The target was the DUF7448 domain-containing protein from Prevotella.

Target sequence: MRYENLKITEIGDEYIILENDDKEKLMVSSYHSTDCCEYHYLDFSAVKDMIEDDMLFCIDTEDPMSFFCKVEDFGIRLLPTNNHPISVPGYGSNNGYYNSHIDLIVEDMRFHKEILKIDASECQNIKWR

Starting minibinder: MIIREWKNGNLELEIESDGKNVLAYVAYKGPDGKIYRQPVLEIYYDKKTGKLKVYKKKLKAFKDKKELEKIIEEALKFYKENEKEILEIFKKL

This is the structural model for those sequences.
């Protein structure tokens, strides 16, 4: 399934929302199954510093790596179709008892359906305590 | 693929490509002796203006904001010393 000409319309701390003229609405977020005393996430608020009004994205479930790339120990970069990448740093804090897993999740918000779940566990700077 | 690399102490400036995107960044090795690299600057070519865009990164990995500011000042100096060559490389790609 392919979603074209998406614009970022909302930027939260751990998510972004993308929309296009075809009324498609997607949420991109990070997920970690949290126990107490640890956290692991992608800081989507960083998009605010690099976003430009004309940036367009394509999300293709048959080629998900056309939308983003992984940067080991740092985060991910979102890949507009018509502009330079946007970096999204990842962070973790763990005492060694909990997993450090992060999933990148893309959800179709109209149908409340997960369309992508990609392992992004390497895409973070982890502080081990 | 790394296209070009410069080194200056704890800073490394790299231009790399994945076949579709070309990016440059200045990375810092870390202030406490831990082996990791954090991109403190990211540099992109703006085809619309023919100029480089330079982004200073707000990295939560640095506890002391003044330390990050000093590293960014050093990184900007390092970038500016090589700015002409960086621009020429981007224009050929």
């Amino acid at each position: 399934m392919r979603y074209e000409n998406l614009k970022i319309t909302e930027i939260g701390d751990e998510y972004i929302i993308l929309e296009n003229d075809d009324k498609e609405k997607l949420m991109v977020s990070s997920y970690h199954s949290t126990d107490c005393c640890e956290y692991h996430y992608l800081d989507f608020s960083a998009v605010k510093d690099m976003i430009e009004d004309d940036m367009l994205f394509c999300i293709d479930t048959e080629d998900p790596m056309s939308f983003f790339c992984k940067v080991e120990d740092f985060g991910i970069r979102l890949l507009p179709t018509n502009n330079h990448p946007i970096s999204v740093p990842g962070y973790g804090s763990n005492n060694g008892y909990y997993n450090s897993h992060i999933d990148l999740i893309v959800e179709d918000m109209r149908f409340h359906k997960e369309i992508l779940k990609i392992d992004a566990s390497e895409c973070q700077n982890i502080k081990w305590r | 693929m790394i296209i070009r690399e410069w080194k200056n102490g704890n800073l490394e400036l790299e231009i790399e490509s994945d076949g579709k995107n070309v990016l440059a960044y200045v990375a810092y090795k870390g202030p406490d002796g831990k082996i990791y690299r954090q991109p403190v600057l990211e540099i992109y070519y703006d085809k619309k203006t023919g100029k480089l865009k330079v982004y200073k990164k707000k990295l939560k990995a640095f506890k002391d904001k003044k330390e990050l500011e000093k590293i960014i000042e050093e990184a900007l100096k390092f970038y500016k010393e090589n700015e002409k060559e960086i621009l020429e490389i981007f224009k050929k790609l």

All structures here were predicted, and every binding outcome was computed from them rather than measured.

The predicted binding call for the first variant, E42L/K48S, was a large loss against the starting design. The binder's Glu42, on strand 4, had formed a salt bridge with target Arg77 and a hydrogen bond to target Ser87, while its loop residue Lys48 had paired with target Asp54. Neither leucine nor serine can form a salt bridge, which may explain why no reliable pose emerged. The starting design remained the template, the base for further swaps.

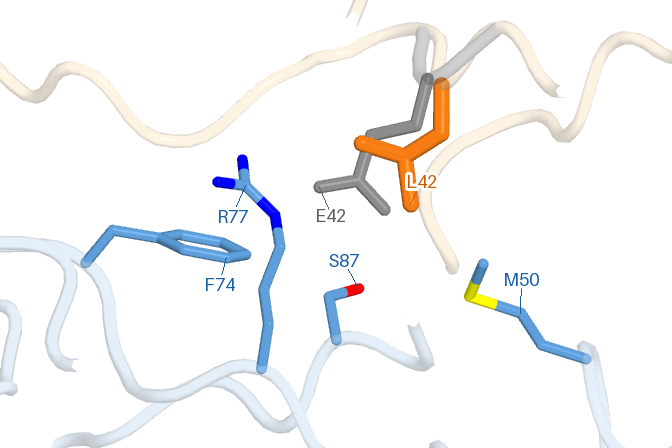
E42L overlaid on the template's pose, with the old side chain gray, the new one orange, and target Met50, Phe74, Arg77 and Ser87 blue. Dashes in these pictures mark polar contacts in a single prediction; a bond that most other predictions lack is treated as absent in the text.

For Y44S/Y55D, predicted affinity declined steeply from the template. The binder's two tyrosines, on strands 4 and 5, had both rested against target Met50 and His84. Tyr44 also reached target Pro85, and Tyr55 hydrogen-bonded to target Glu52 and His84. Small polar side chains probably could not cover this patch as the rings had, and the binder could not be placed with confidence.

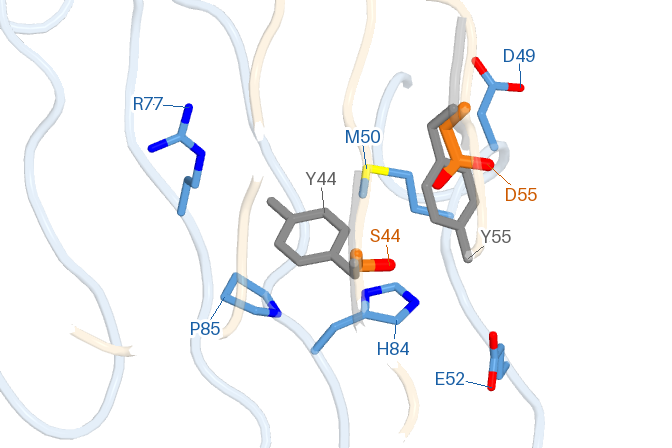
Y44S/Y55D overlaid on the template's pose, near target Met50, Glu52, His84 and Pro85.

Under D18E/K58E, modelled binding was roughly preserved, and the template was kept. In the binder's loops, Glu18 now grazed target Cys69, while position 58 traded its packing and salt bridge with target Asp49 for a backbone hydrogen bond to target Tyr91. Binder Leu23 also left target Arg77. The new contacts may have offset the lost ones.

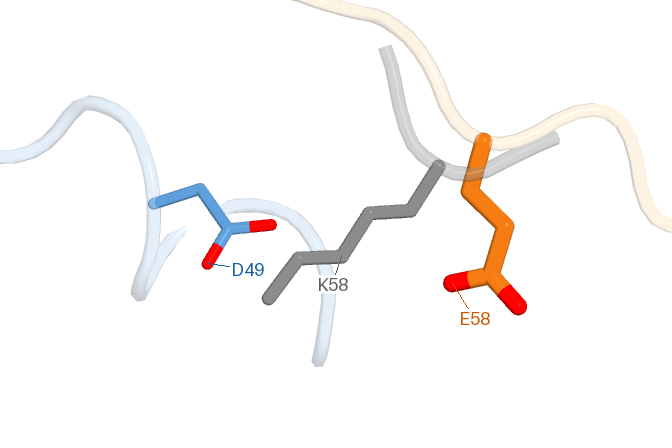
K58E beside target Asp49.

The expected consequence of D18E/Q38L for complex formation was a loss. Binder Glu18 brushed target Cys69 and Arg77, but Leu38 gave up the light contacts that the loop's glutamine had made with target Asp73, Phe74 and Asn125. Because D18E had also appeared in the neutral variant, suspicion fell on Q38L, although neither swap was tested alone.

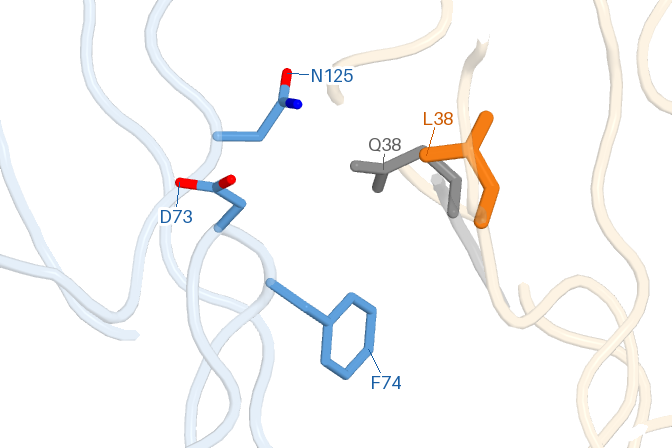
Q38L with target Asp73, Phe74 and Asn125.

The computed call for K48Y/K57A was a heavy loss of binding. Two loop lysines of the binder were removed, one that had paired with target Asp54 and one that had hydrogen-bonded to target Ser87. No dependable pose remained, and either missing polar link could have been responsible.

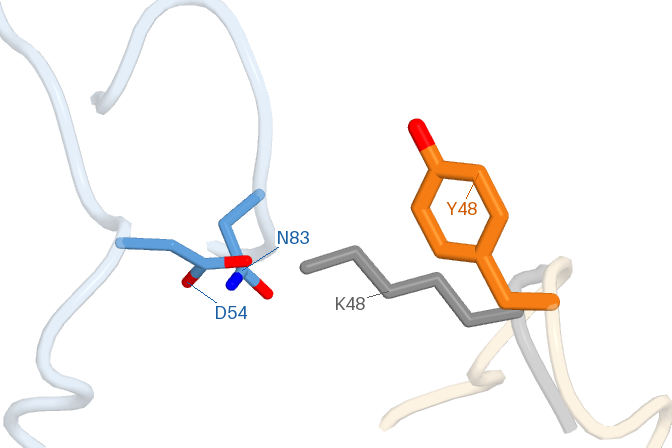
K48Y overlaid on the template's pose, near target Asp54 and Asn83.

With Y44V/A61Y, expected affinity fell below the template's. Binder Val44 still met target His84 but no longer reached Met50 or Pro85, while the new loop residue Tyr61 settled against target Tyr91, which alanine had only skimmed. The pose shifted, separating binder Lys58 from target Asp49 and breaking the backbone hydrogen bond between binder Lys60 and target Tyr91. A ring added at one site apparently did not repay a ring removed at another.

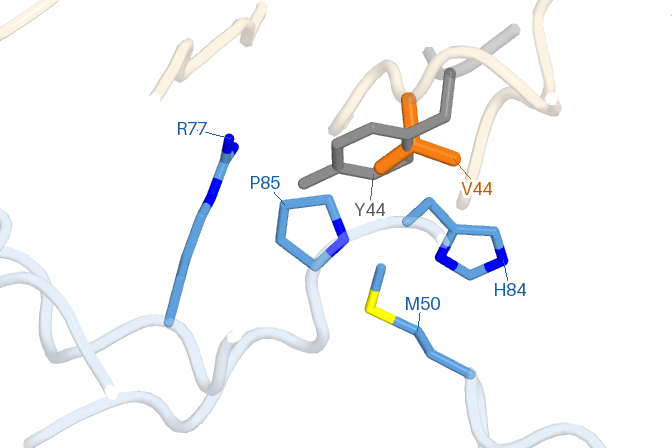
Y44V among target Met50, Arg77, His84 and Pro85.

Binding under E42F/K63Q was predicted to be severely impaired. Replacing binder Lys63 removed a positive charge near target Lys127, which in principle relieves repulsion, yet no trustworthy pose was found. As with leucine earlier, phenylalanine could not supply the polar bonds of binder Glu42, making that swap the likelier cause.

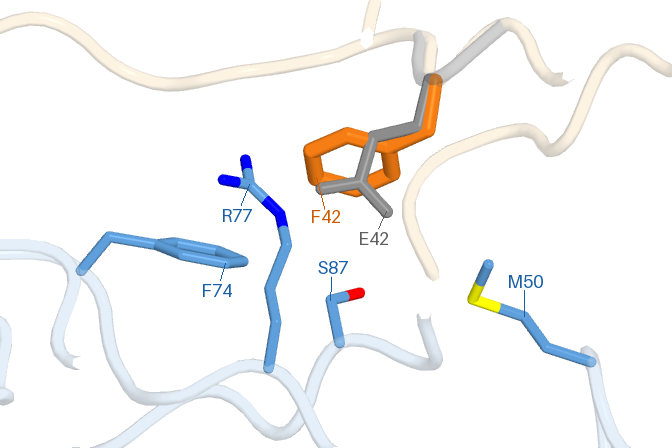
E42F overlaid on the template's pose, near target Met50, Phe74, Arg77 and Ser87.

For L23Y/K60R, the modelled effect on complex formation was a gain, and this variant became the template. On binder strand 3, Tyr23 kept leucine's contact with target Arg77 and extended to Pro85. In the binder's loop, Lys60 had paired with target Asp43 and contacted Tyr91, whereas Arg60 bridged both Asp13 and Asp43 of the target. Arginine's broad guanidinium group is well suited to engaging neighbouring carboxylates.

Elsewhere, binder Gln38 and Glu42 gained packing against target Phe74 and Met50 respectively, though Glu42 lost its salt bridge to target Arg77. Binder Lys58 exchanged its salt bridge with target Asp49 for a backbone hydrogen bond. The gain could not be assigned to either swap alone.

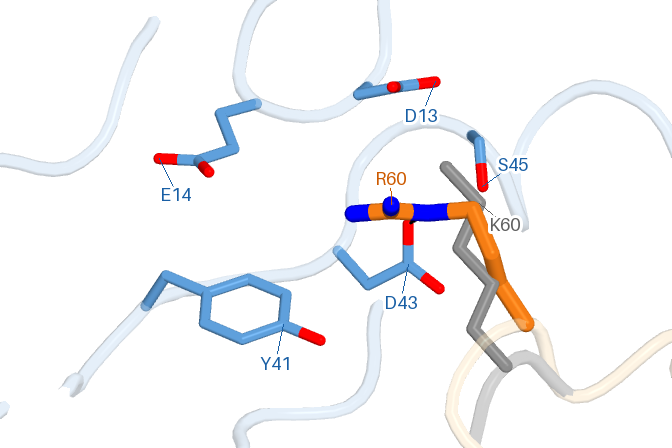
K60R, with the old binder overlaid on the new pose, near target Asp13, Glu14, Tyr41, Asp43 and Ser45.

The predicted call for Q38M/K57D was a loss of binding against this new template. Binder Gln38 had hydrogen-bonded to the backbone of target Phe74 and Gly90 and lain against Phe74, Pro89 and Tyr91. Methionine, lacking the amide, rested on target Asn125 instead. Binder Lys57 had engaged target Met50 and the Ser87 backbone, but the shorter aspartate only grazed target Phe74. The pose moved, and binder Glu42 regained its salt bridge to target Arg77 as binder Glu16 lost its own.

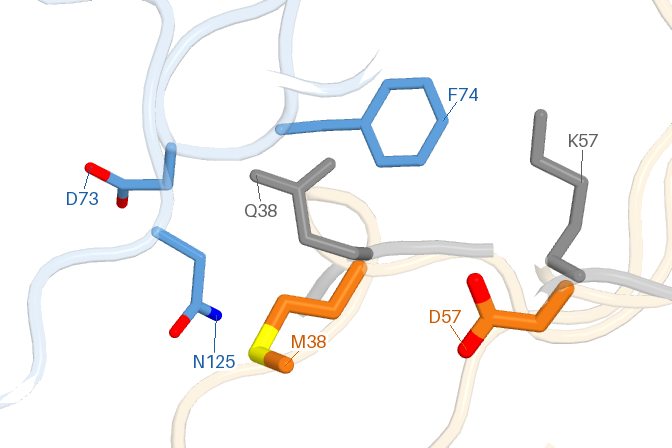
Q38M/K57D, with the old binder overlaid on the new pose, near target Asp73, Phe74 and Asn125.

Computed affinity for K56R/L59A dropped far below the template's. Binder Lys56, on strand 5, and Leu59, in the following loop, had only brushed target Asp49 and Tyr91 respectively. Their replacements made no steady contact, and binder Lys58 stopped packing against target Asp49. These small changes hardly explained the drop, so the leucine may have been supporting the loop's shape.

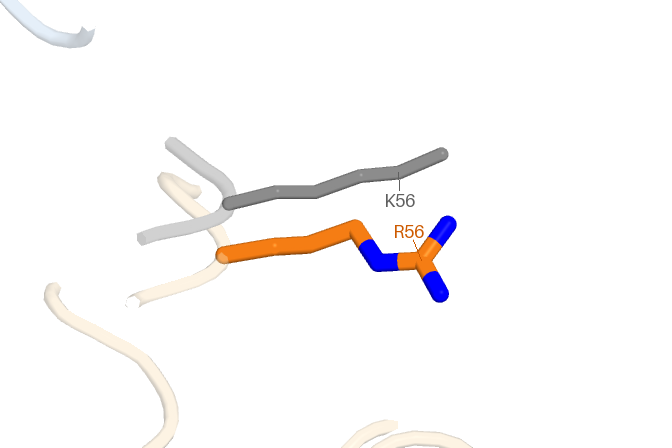
K56R, with no target residue near enough to be drawn.

Under E42V/K56M, predicted binding was badly impaired. Binder Glu42 had been lying against target Met50 and hydrogen-bonding to Ser87, whereas binder Lys56 had scarcely met the target. A hydrophobic residue at position 42 again coincided with an unreliable pose. Since this template already lacked that position's salt bridge, the hydrogen bond or the glutamate's fit may have mattered more.

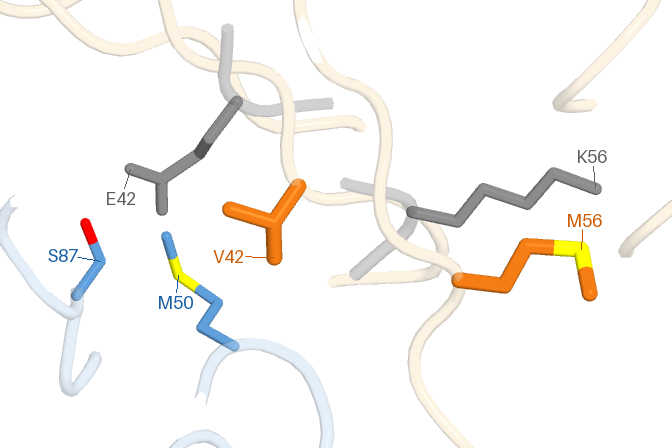
E42V/K56M with target Met50 and Ser87.

The computed consequence of Y23N/K34N for complex formation was a gain, and both swaps were carried into the template. Binder Asn23 stayed against target Arg77 but let go of Pro85, and binder Asp18 gained a salt bridge to that arginine, perhaps because the smaller side chain left room. In a binder loop, Asn34 lightly touched target Lys127 as well as Asn125, so removing a positive charge there may also have helped.

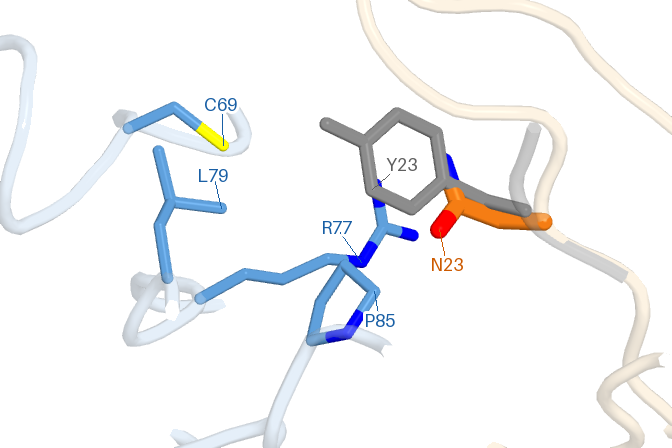
Y23N among target Cys69, Arg77, Leu79 and Pro85.

The modelled binding call for L59M/K63G was a large loss. The contacts offered no explanation: binder position 59 still skimmed target Tyr91, and position 63 had no steady partner before or after. An effect on the loop itself was plausible, since glycine adds flexibility and methionine differs from leucine in shape.

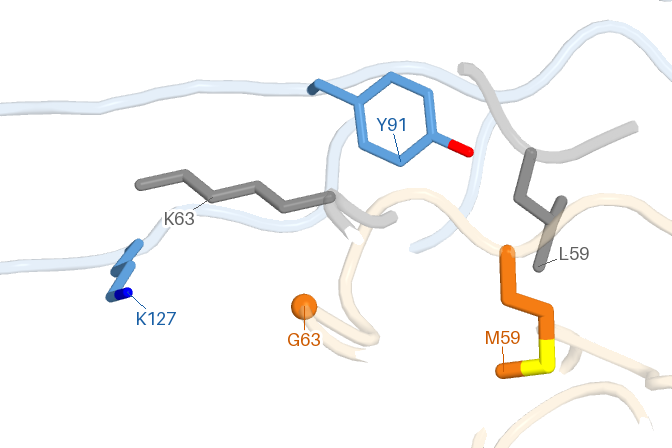
L59M/K63G with target Tyr91 and Lys127.

For N23H/P39I, predicted affinity declined sharply. Binder His23 added a hydrogen bond to target Arg77 and reached Pro85, while Ile39 lay against target Phe74 as proline had. Binder Lys57, however, came away from target Met50. Richer contacts at one position did not ensure a better design, and losing proline's constraint on the loop may have been costly.

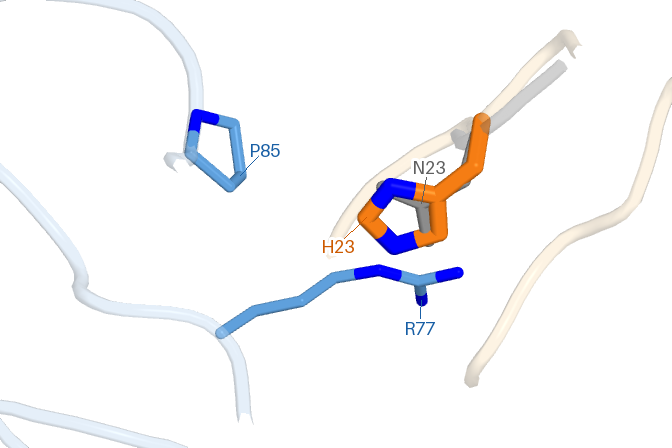
N23H beside target Arg77 and Pro85.

Binding under Y44W/K53L was expected to be greatly impaired. Binder Trp44 covered target Met50, His84 and Pro85 as tyrosine had, but Leu53, on strand 5, lost the salt bridge to target Glu52 and merely brushed His84. Binder Asn23 and Pro39 also lost their packing against target Arg77 and Phe74 respectively. The bulkier ring, the missing charge or both could have been responsible.

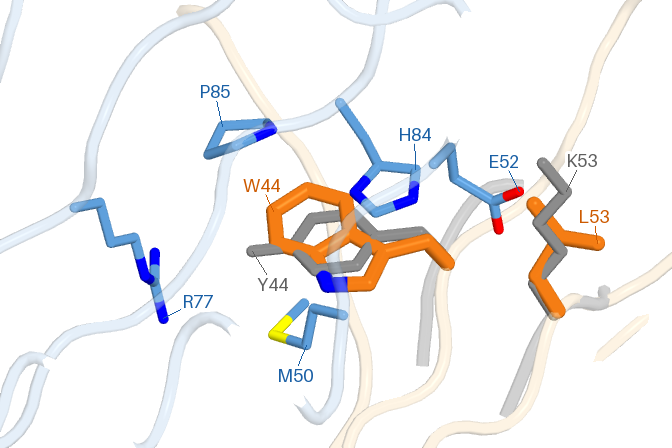
Y44W/K53L among target Met50, Glu52, Arg77, His84 and Pro85.

For K53D/K63L, the predicted effect on complex formation was a large loss. Binder Lys63 had no steady contact to give up, but Asp53 put a negative charge where lysine had paired with target Glu52. Repulsion was a reasonable inference, though the pose was too uncertain to show it.

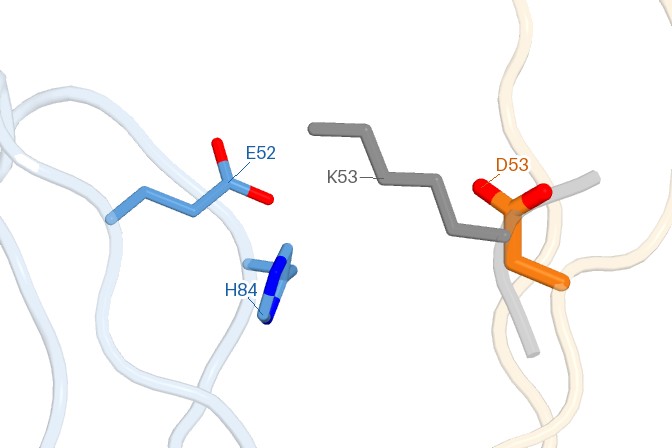
K53D with target Glu52 and His84.

The best design was therefore the template produced by Y23N/K34N. It differed from the start by L23N/K34N/K60R and was predicted to bind far better, with a confidently modelled interface.

Final sequence: MIIREWKNGNLELEIESDGKNVNAYVAYKGPDGNIYRQPVLEIYYDKKTGKLKVYKKKLRAFKDKKELEKIIEEALKFYKENEKEILEIFKKL

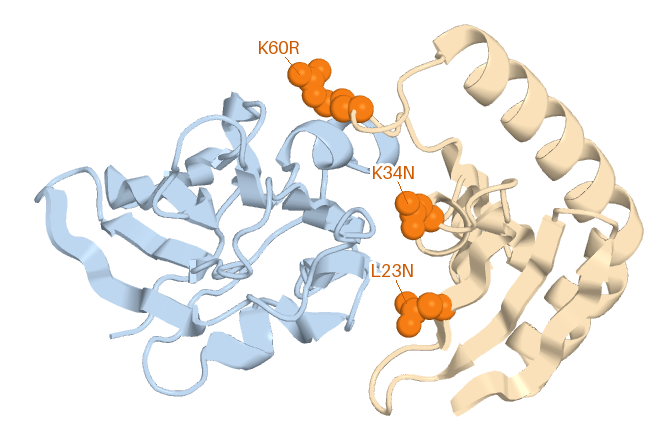
The whole final complex, with the target pale blue, the binder pale orange and the side chains changed by L23N/K34N/K60R as orange spheres.

Overall, the predictions favored a binder with tyrosines at 44 and 55 over the target's Met50, His84 and Pro85 patch, and glutamate at 42 to hydrogen-bond with target Ser87. They favored positive side chains facing the target's acids: Lys48 for Asp54, Lys53 for Glu52, and Arg60 for Asp13 and Asp43. Target Arg77 was best served by the binder's small, polar Asn23 together with acidic Glu16 and Asp18, in a design that also carried neutral Asn34. In the binder's loops, the predictions favored keeping Gln38 and Pro39 against target Phe74, Lys57 against target Met50, and Leu59 despite its slight contact.

They argued against hydrophobic residues at binder position 42, smaller or bulkier replacements for Tyr44, removal of the charges at 48, 53 or 57, and assuming that a loop residue with few contacts is free to change. Because every variant carried two swaps, each of these single-position preferences remained an inference.